Interviewer: What is the target?

Designer: YedF, a sulfurtransferase-like selenium metabolism protein from Bacillota, or possibly one domain of it. The binder is a nanobody. The structures are modeled, so every binding effect is a prediction.

Interviewer: The target sequence is: MKKVIDARGLSCPQPVVLTKKALEGVEINEVLTIVDNLTALENVSRMVKTLQLESVVDEKEGEYYINIFKDEGLQGKDEKETLEGNTVILIGSNVLGSGDDKLGAALMKSFLYTLTQMEGEIKCAIFMNSGVLLTTAGSELIEHLQVLAEQGTEILSCGTCLDFYNVSNKLAVGTVTNMYTITEKLLHAGRVLSF

The starting nanobody is: QVQLQESGGGLVQAGGSLRLSCVASGRISYTTSNVWFRQAPGKERKFVAAIFEDLTDAAESVKGRFTISRDNAKNTVHLQMNSLKPEDTAVYYCHSNPYYSSKFYWGKGTQVTVSS

The predicted pose of the binder on its target:
Amino acid sequence: MKKVIDARGLSCPQPVVLTKKALEGVEINEVLTIVDNLTALENVSRMVKTLQLESVVDEKEGEYYINIFKDEGLQGKDEKETLEGNTVILIGSNVLGSGDDKLGAALMKSFLYTLTQMEGEIKCAIFMNSGVLLTTAGSELIEHLQVLAEQGTEILSCGTCLDFYNVSNKLAVGTVTNMYTITEKLLHAGRVLSF
Amino acid sequence: QVQLQESGGGLVQAGGSLRLSCVASGRISYTTSNVWFRQAPGKERKFVAAIFEDLTDAAESVKGRFTISRDNAKNTVHLQMNSLKPEDTAVYYCHSNPYYSSKFYWGKGTQVTVSS
Repeated sequence: MKKVIDARGLSCPQPVVLTKKALEGVEINEVLTIVDNLTALENVSRMVKTLQLESVVDEKEGEYYINIFKDEGLQGKDEKETLEGNTVILIGSNVLGSGDDKLGAALMKSFLYTLTQMEGEIKCAIFMNSGVLLTTAGSELIEHLQVLAEQGTEILSCGTCLDFYNVSNKLAVGTVTNMYTITEKLLHAGRVLSF
Repeated sequence: QVQLQESGGGLVQAGGSLRLSCVASGRISYTTSNVWFRQAPGKERKFVAAIFEDLTDAAESVKGRFTISRDNAKNTVHLQMNSLKPEDTAVYYCHSNPYYSSKFYWGKGTQVTVSS
């Protein structure tokens, strides 16, 4: 079943609330939410990503058509399947290790390159704090991260951190995430490696 | 699925100007960063300029000379390049990264050659 939510002209938080309620329908497998401003688009898209659902956004004449799909292989919380072979890495710094920053930067470059040679080992890589400097344009590591993404690794960057470092305008690989999604990924991982 | 096509490259004398365009086969959402990169022969791809919403940034080496803009109605990103120098000679690539999708896109590149 597909449900259409016309949220044009509605103020925060109504577009998110209506969309979330529509997604809770047991026979609903697709929701189209229509919004007319970027704040609403961002909020609905963030909620959809937090729920680990896929979406496709089409823009037409200042309106945004957000197609949300419930049956994209997202789990209903089979914790056994989530934990098996599910390695998540948390990268909290733009350098690897504490000490000399030039060495730490070289080590981070070597580490991420080495990960590209170990296909299928990393399910998700989460970038926080100064780590978001690695996922934004200007980073020497963008091509390594793009290879990881093409191999199936989910690349997530903390939105608050992107804002703090004034690089929210140039995320060049992966998606923006929030603390709820980060925490959920860490708690449900089969193994977490923190750097 | 989005495909990006660059145009507007060519040969120009130092001090001249070029305007690059990048046309997307689908709509460019407002929550997408569009970035121009360039790659000189034998070197790695380097950041040139980025736009997200109405916010822009440019590499220090091109600040004041290059201006990025985006026309969402035409699904087009532009790079206005003024006061060109031989050092700006490179293949210029258009890049698109939607912030709420797991996909990113590259164009095939357009050659810019600045003669002295």

Where does it sit?

Designer: Mainly on the target's loop from S168 to G174, the strand after it, and a helix bearing E143, Q146 and E150. The nanobody's CDR3 hydrogen-bonds to that loop's backbone, CDR2 meets its side chains, and framework residues touch the helix. Numbering is sequential along each chain, not an antibody scheme. The reference, our best design so far, begins as this nanobody.

Interviewer: Does the design with Y30→D and N97→R bind more tightly than the reference?

Designer: No, less tightly by prediction, with no reliable pose. Binder Y30 in CDR1 only grazes target E59, but N97 in CDR3 hydrogen-bonds to the backbone of target L171 and G174. Arginine may be too long for that spot, though the two substitutions can't be separated.

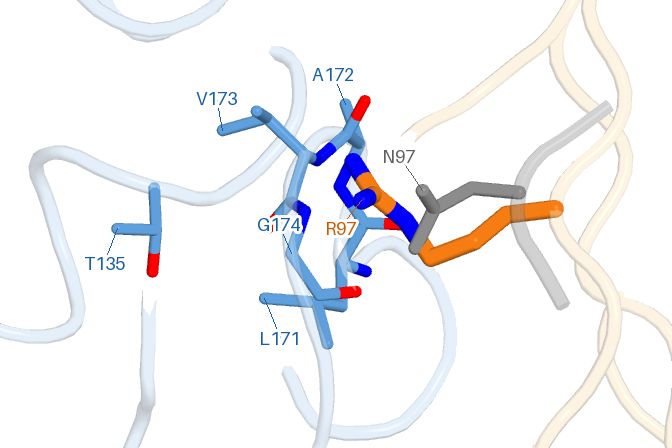
N97→R near target L171 to G174, overlaid on the earlier pose, with the old side chain gray, the new one orange and target residues blue. Only one of the repeated predictions is pictured each time, with dashes for its possible hydrogen bonds; a bond that most other predictions lack is treated as absent in the text.

Interviewer: How should I28→F, Y100→F and F104→S together rank?

Designer: Far below the reference in predicted binding, and the pose is uncertain. In the reference, binder I28 has no lasting contact, Y100 rests on target S45, and F104 covers target Q146, E150 and V173. Serine would give up most of that cover, which is one possible cause.

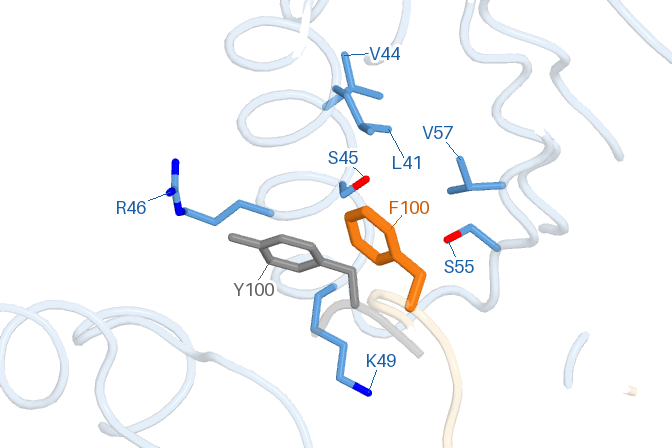
Y100→F near target L41, S45 and R46, overlaid on the earlier pose.

Interviewer: Is it a worse binder after S29→K and F104→Y?

Designer: Yes, it is predicted to bind much worse, with no dependable placement. Binder S29 only brushes target V57. Tyrosine keeps the ring at 104 but adds a hydroxyl that may be awkward to bury. The new CDR1 lysine could equally be responsible.

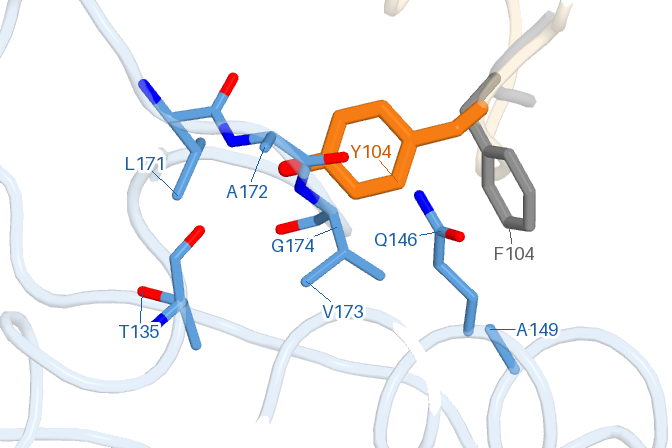
F104→Y near target Q146, A149 and V173, overlaid on the earlier pose.

Interviewer: Which binds more tightly, the reference or a design with S33→T and Y100→E?

Designer: The reference, by a wide predicted margin; the variant has no convincing pose. Binder S33 in CDR1 hydrogen-bonds to target L171's backbone, and threonine's extra methyl could crowd that bond. Position 100 also trades its ring for a charge, so the cause is unresolved.

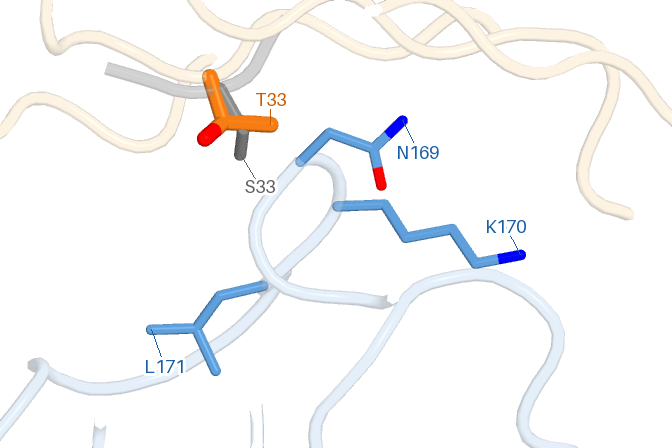
S33→T near target N169, K170 and L171, overlaid on the earlier pose.

Interviewer: Do F52→G, L55→S and F104→W tighten binding?

Designer: No, predicted binding is about the same. In CDR2, glycine loses most of F52's packing on target N169, while S55 gains a hydrogen bond to it. Binder W104 keeps target Q146 and E150 and exchanges V173 for A149. Binder Y99 loses two hydrogen bonds to the loop, while S33 gains one. Gains and losses may cancel, and the reference stays.

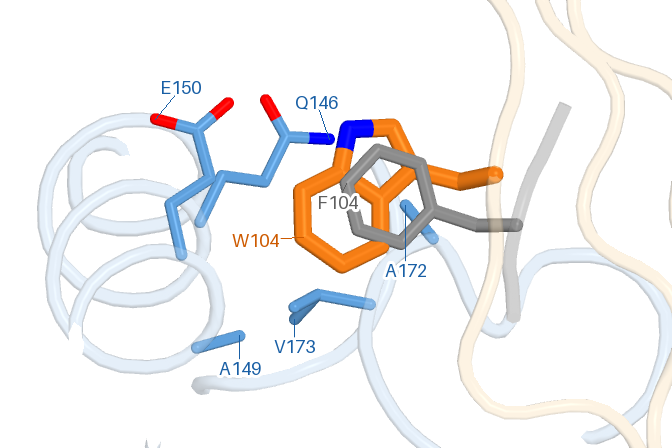
F104→W beside target Q146, A149, E150 and V173.

Interviewer: Where does Y30→S with Y99→R rank?

Designer: Far below the reference, the prediction says, with no trustworthy pose. Binder Y99 in CDR3 hydrogen-bonds to the backbone of target S168, K170 and L171 and packs against S168, L171 and V176. A flexible arginine probably can't reproduce that fit, although Y30 changes too.

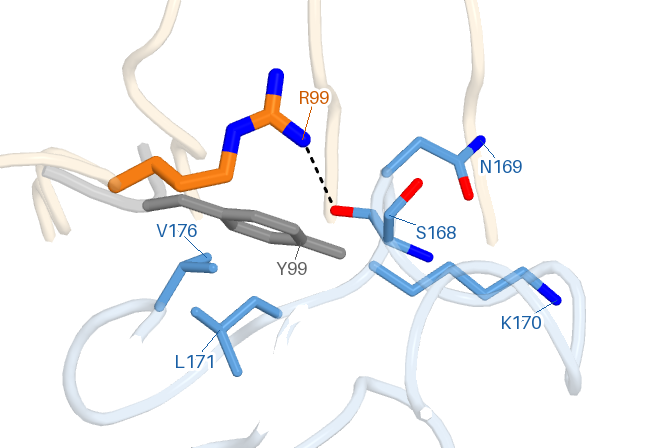
Y99→R beside target S168 to L171 and V176.

Interviewer: Is binding worse after Y30→S and Y100→E?

Designer: Yes, it is expected to be much worse, and the pose is unsettled. Both binder tyrosines lie outside the main site, Y30 near target E59 and Y100 on target S45. Those modest contacts don't explain so large a drop.

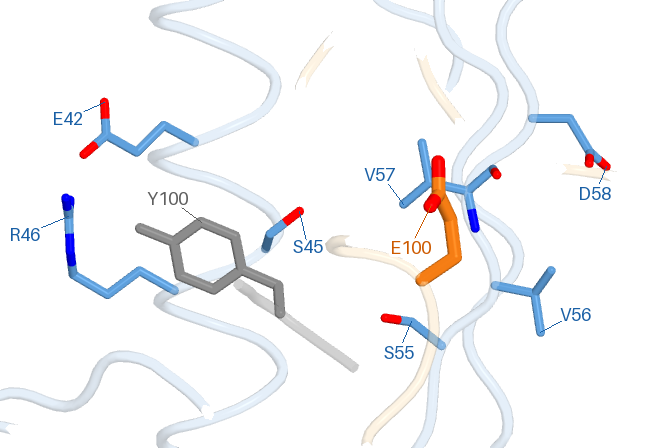
Y100→E near target E42, S45 and R46, overlaid on the earlier pose.

Interviewer: Compare F52→M with the reference. Which binds more tightly?

Designer: Neither; the predictions look equivalent. Methionine keeps the packing on target N169 and reaches S168, while binder F47 picks up target K170. A flexible hydrophobic chain seems able to stand in for the ring, but the extra contacts bring no advantage, so F52 stays.

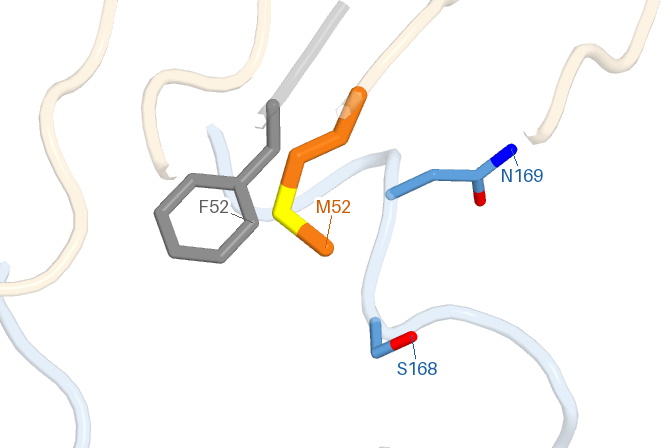
F52→M beside target S168 and N169.

Interviewer: Does combining D57→P, N97→M and F104→Y give tighter binding?

Designer: No, far weaker in the prediction, with no credible pose. Proline removes binder D57's salt bridge to target K170, methionine lacks N97's hydrogen-bonding amide, and tyrosine adds a polar group at 104. Any of these could contribute.

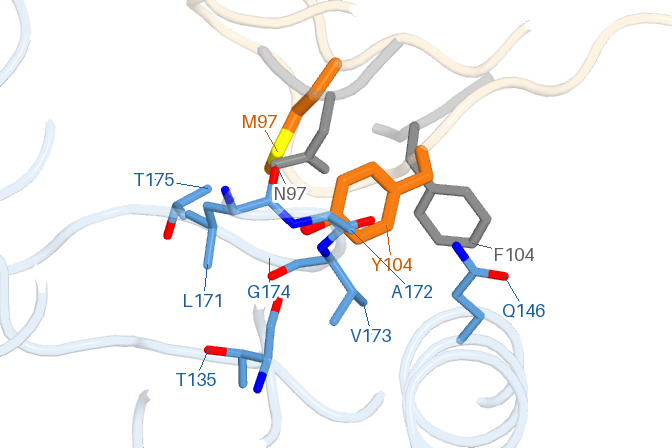
F104→Y and N97→M near target Q146 and L171 to T175, overlaid on the earlier pose.

Interviewer: How should F52→Y rank?

Designer: Above the reference in predicted binding, so it becomes the new reference. Tyrosine packs on target N169 just as phenylalanine does. Its hydroxyl may suit this polar edge of the loop, but no new hydrogen bond appears to account for the gain.

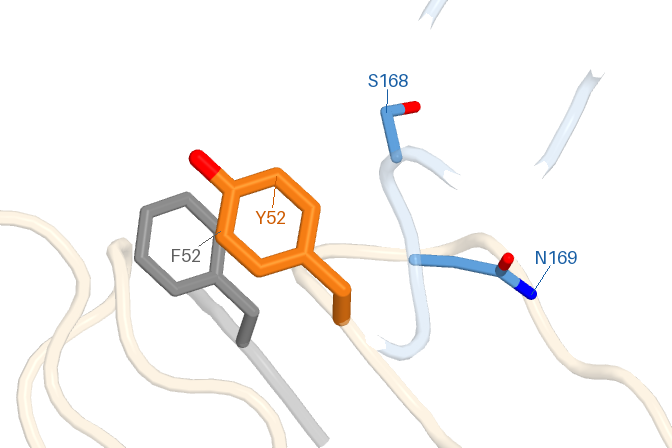
F52→Y beside target S168 and N169.

Interviewer: Is it a worse binder after L55→K?

Designer: Yes, much worse as modeled, and it can't be placed with confidence. Binder L55 only skims target N169, yet this substitution alone is enough. Perhaps a positive charge is unwelcome near target K170, which pairs with binder D57.

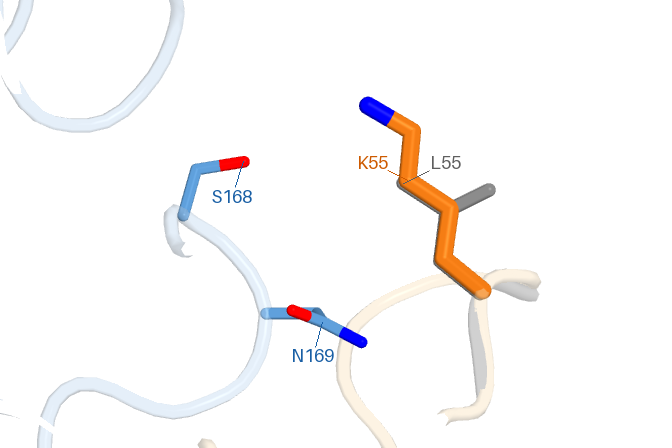
L55→K near target S168 and N169, overlaid on the earlier pose.

Interviewer: Which binds more tightly, the reference or the design with P98→N and S102→P?

Designer: The new design, by a large predicted margin, and both substitutions carry forward. These CDR3 positions hardly touch the target before or after, with N98 grazing target G174 and T175, and P102 grazing T175. Binder E44 even comes near the like-charged target E140. Contacts explain little here; moving the proline may help CDR3 hold a shape that fits.

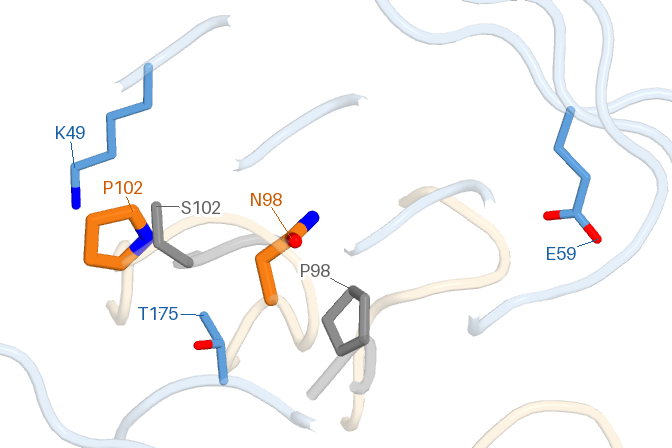
P98→N and S102→P with target K49, E59 and T175.

Interviewer: Does the design with Y30→L, N97→H and Y99→F bind more tightly?

Designer: No, it is predicted to bind far less tightly, with an uncertain pose. Binder Y30 has no stable contact by now. Phenylalanine removes Y99's hydroxyl and histidine changes N97's size and geometry, so both probably disturb the hydrogen bonds to the target loop's backbone.

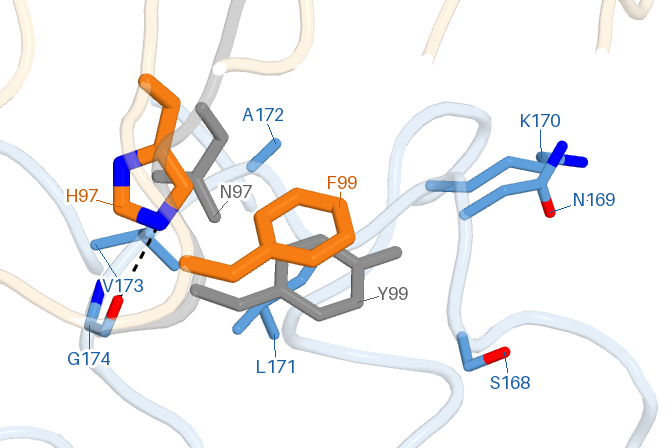
Y99→F and N97→H beside target S168 to G174.

Interviewer: Where do L55→I and Y99→K together rank?

Designer: Far below the reference in computed binding. The pose shifts, and binder I55 now packs on target N169. K99 keeps hydrogen bonds to target S168 and V176, but loses those to K170 and L171, along with packing on S168 and V176. Binder S33 also lets go of target L171. New contacts elsewhere apparently can't make up for the loosened hold on the loop.

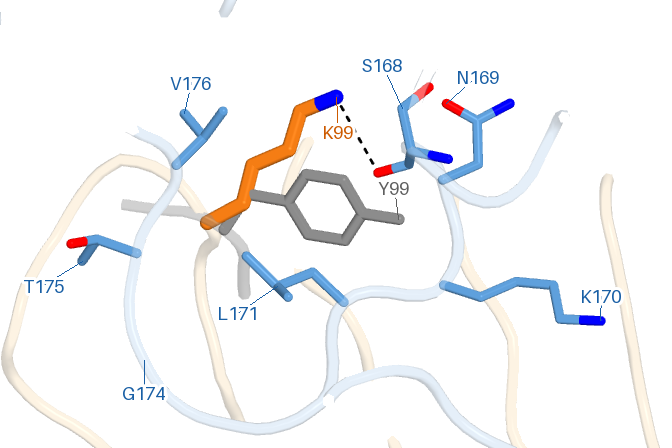
Y99→K beside target S168 to L171 and G174 to V176.

Interviewer: Is binding worse after L55→N, T56→A and Y100→E?

Designer: No, it is predicted to be better, and all three enter the reference. The pose shifts. Binder N55 packs on target N169 and hydrogen-bonds to it, amide to amide, while position 56 loses its backbone bond to that residue. Binder Y100, by now resting on target E42, becomes a glutamate that just brushes target T175. N55 is a plausible contributor, but isn't tested alone. Y100→E also appears in two much weaker designs, so its effect may depend on the surrounding sequence.

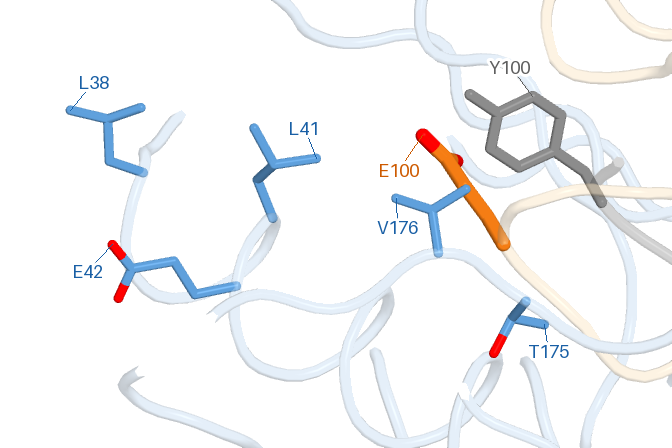
Y100→E with target L41, E42, T175 and V176.

Interviewer: Compare S101→K plus K103→A with the reference. Which is tighter?

Designer: Neither; they come out equivalent in prediction. Binder position 101 only grazes target T175 as serine or lysine, and 103 has no persistent contact either way. Moving a charge along this part of CDR3 seems to matter little, and the reference stands.

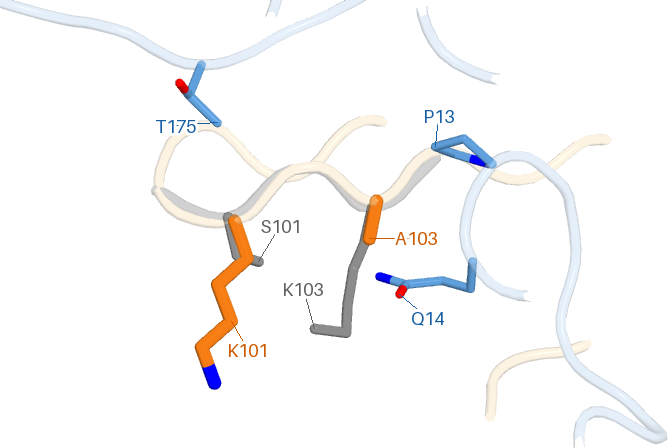
S101→K and K103→A with target P13, Q14 and T175, with the old binder overlaid on the new pose.

Interviewer: Does K103→A alone bind more tightly?

Designer: No, about as tightly by prediction, so it isn't kept. Neither lysine nor alanine holds a contact with the target, which suggests this side chain contributes little.

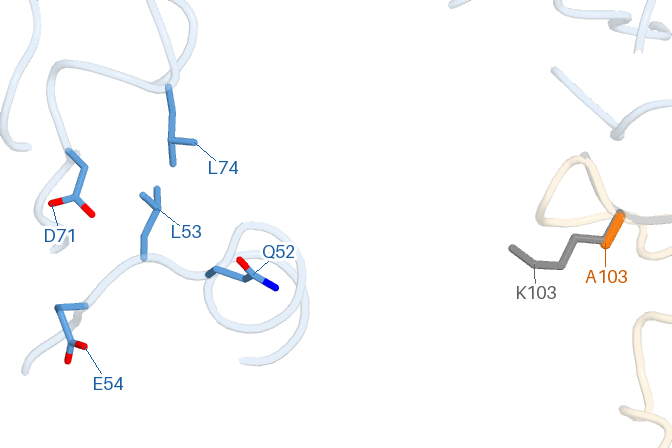
K103→A with target Q52, L53, E54, D71 and L74.

Interviewer: Which design is best overall?

Designer: The one carrying F52→Y, L55→N, T56→A, P98→N, Y100→E and S102→P. It is predicted to bind far better than the starting nanobody, with a confidently modeled interface.

Its sequence is: QVQLQESGGGLVQAGGSLRLSCVASGRISYTTSNVWFRQAPGKERKFVAAIYEDNADAAESVKGRFTISRDNAKNTVHLQMNSLKPEDTAVYYCHSNNYESPKFYWGKGTQVTVSS

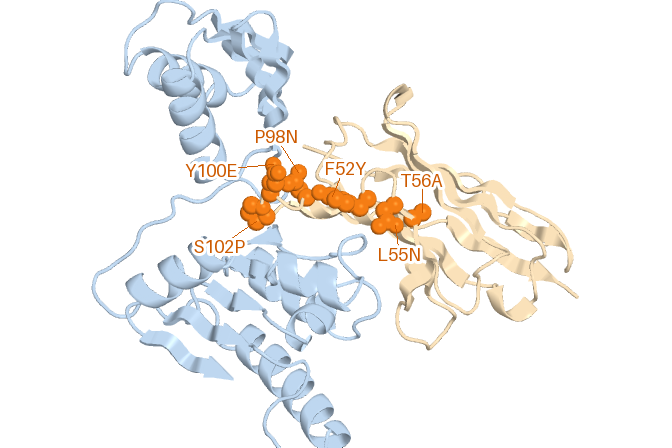
The whole final complex, with the target pale blue, the binder pale orange and side chains that differ from the start as orange spheres.

Interviewer: What does this target want from a binder?

Designer: The predictions favor precise hydrogen bonds to its loop backbone, supplied by the binder's small polar S33 and N97, along with H95 and the ring and hydroxyl of Y99. Beside target N169, they favor tyrosine at binder 52 and a design with neutral, polar asparagine at 55. In CDR3, they favor N98 with P102, possibly for shape.

Around that core, binder F104 and W106 lay aromatic rings on target Q146, while V35, F37 and F47 provide hydrophobic cover for target A137. Salt bridges join binder D57 to target K170, binder R45 to target E143, and binder E44 to target K109, though none is tested in isolation.

They argue against lysine at binder 55 and against replacing N97 or Y99. Every design altering either of those two is predicted to bind worse, though always alongside other substitutions, and the same caution applies to serine or tyrosine at 104. Binder positions 101 and 103 appear to leave more freedom.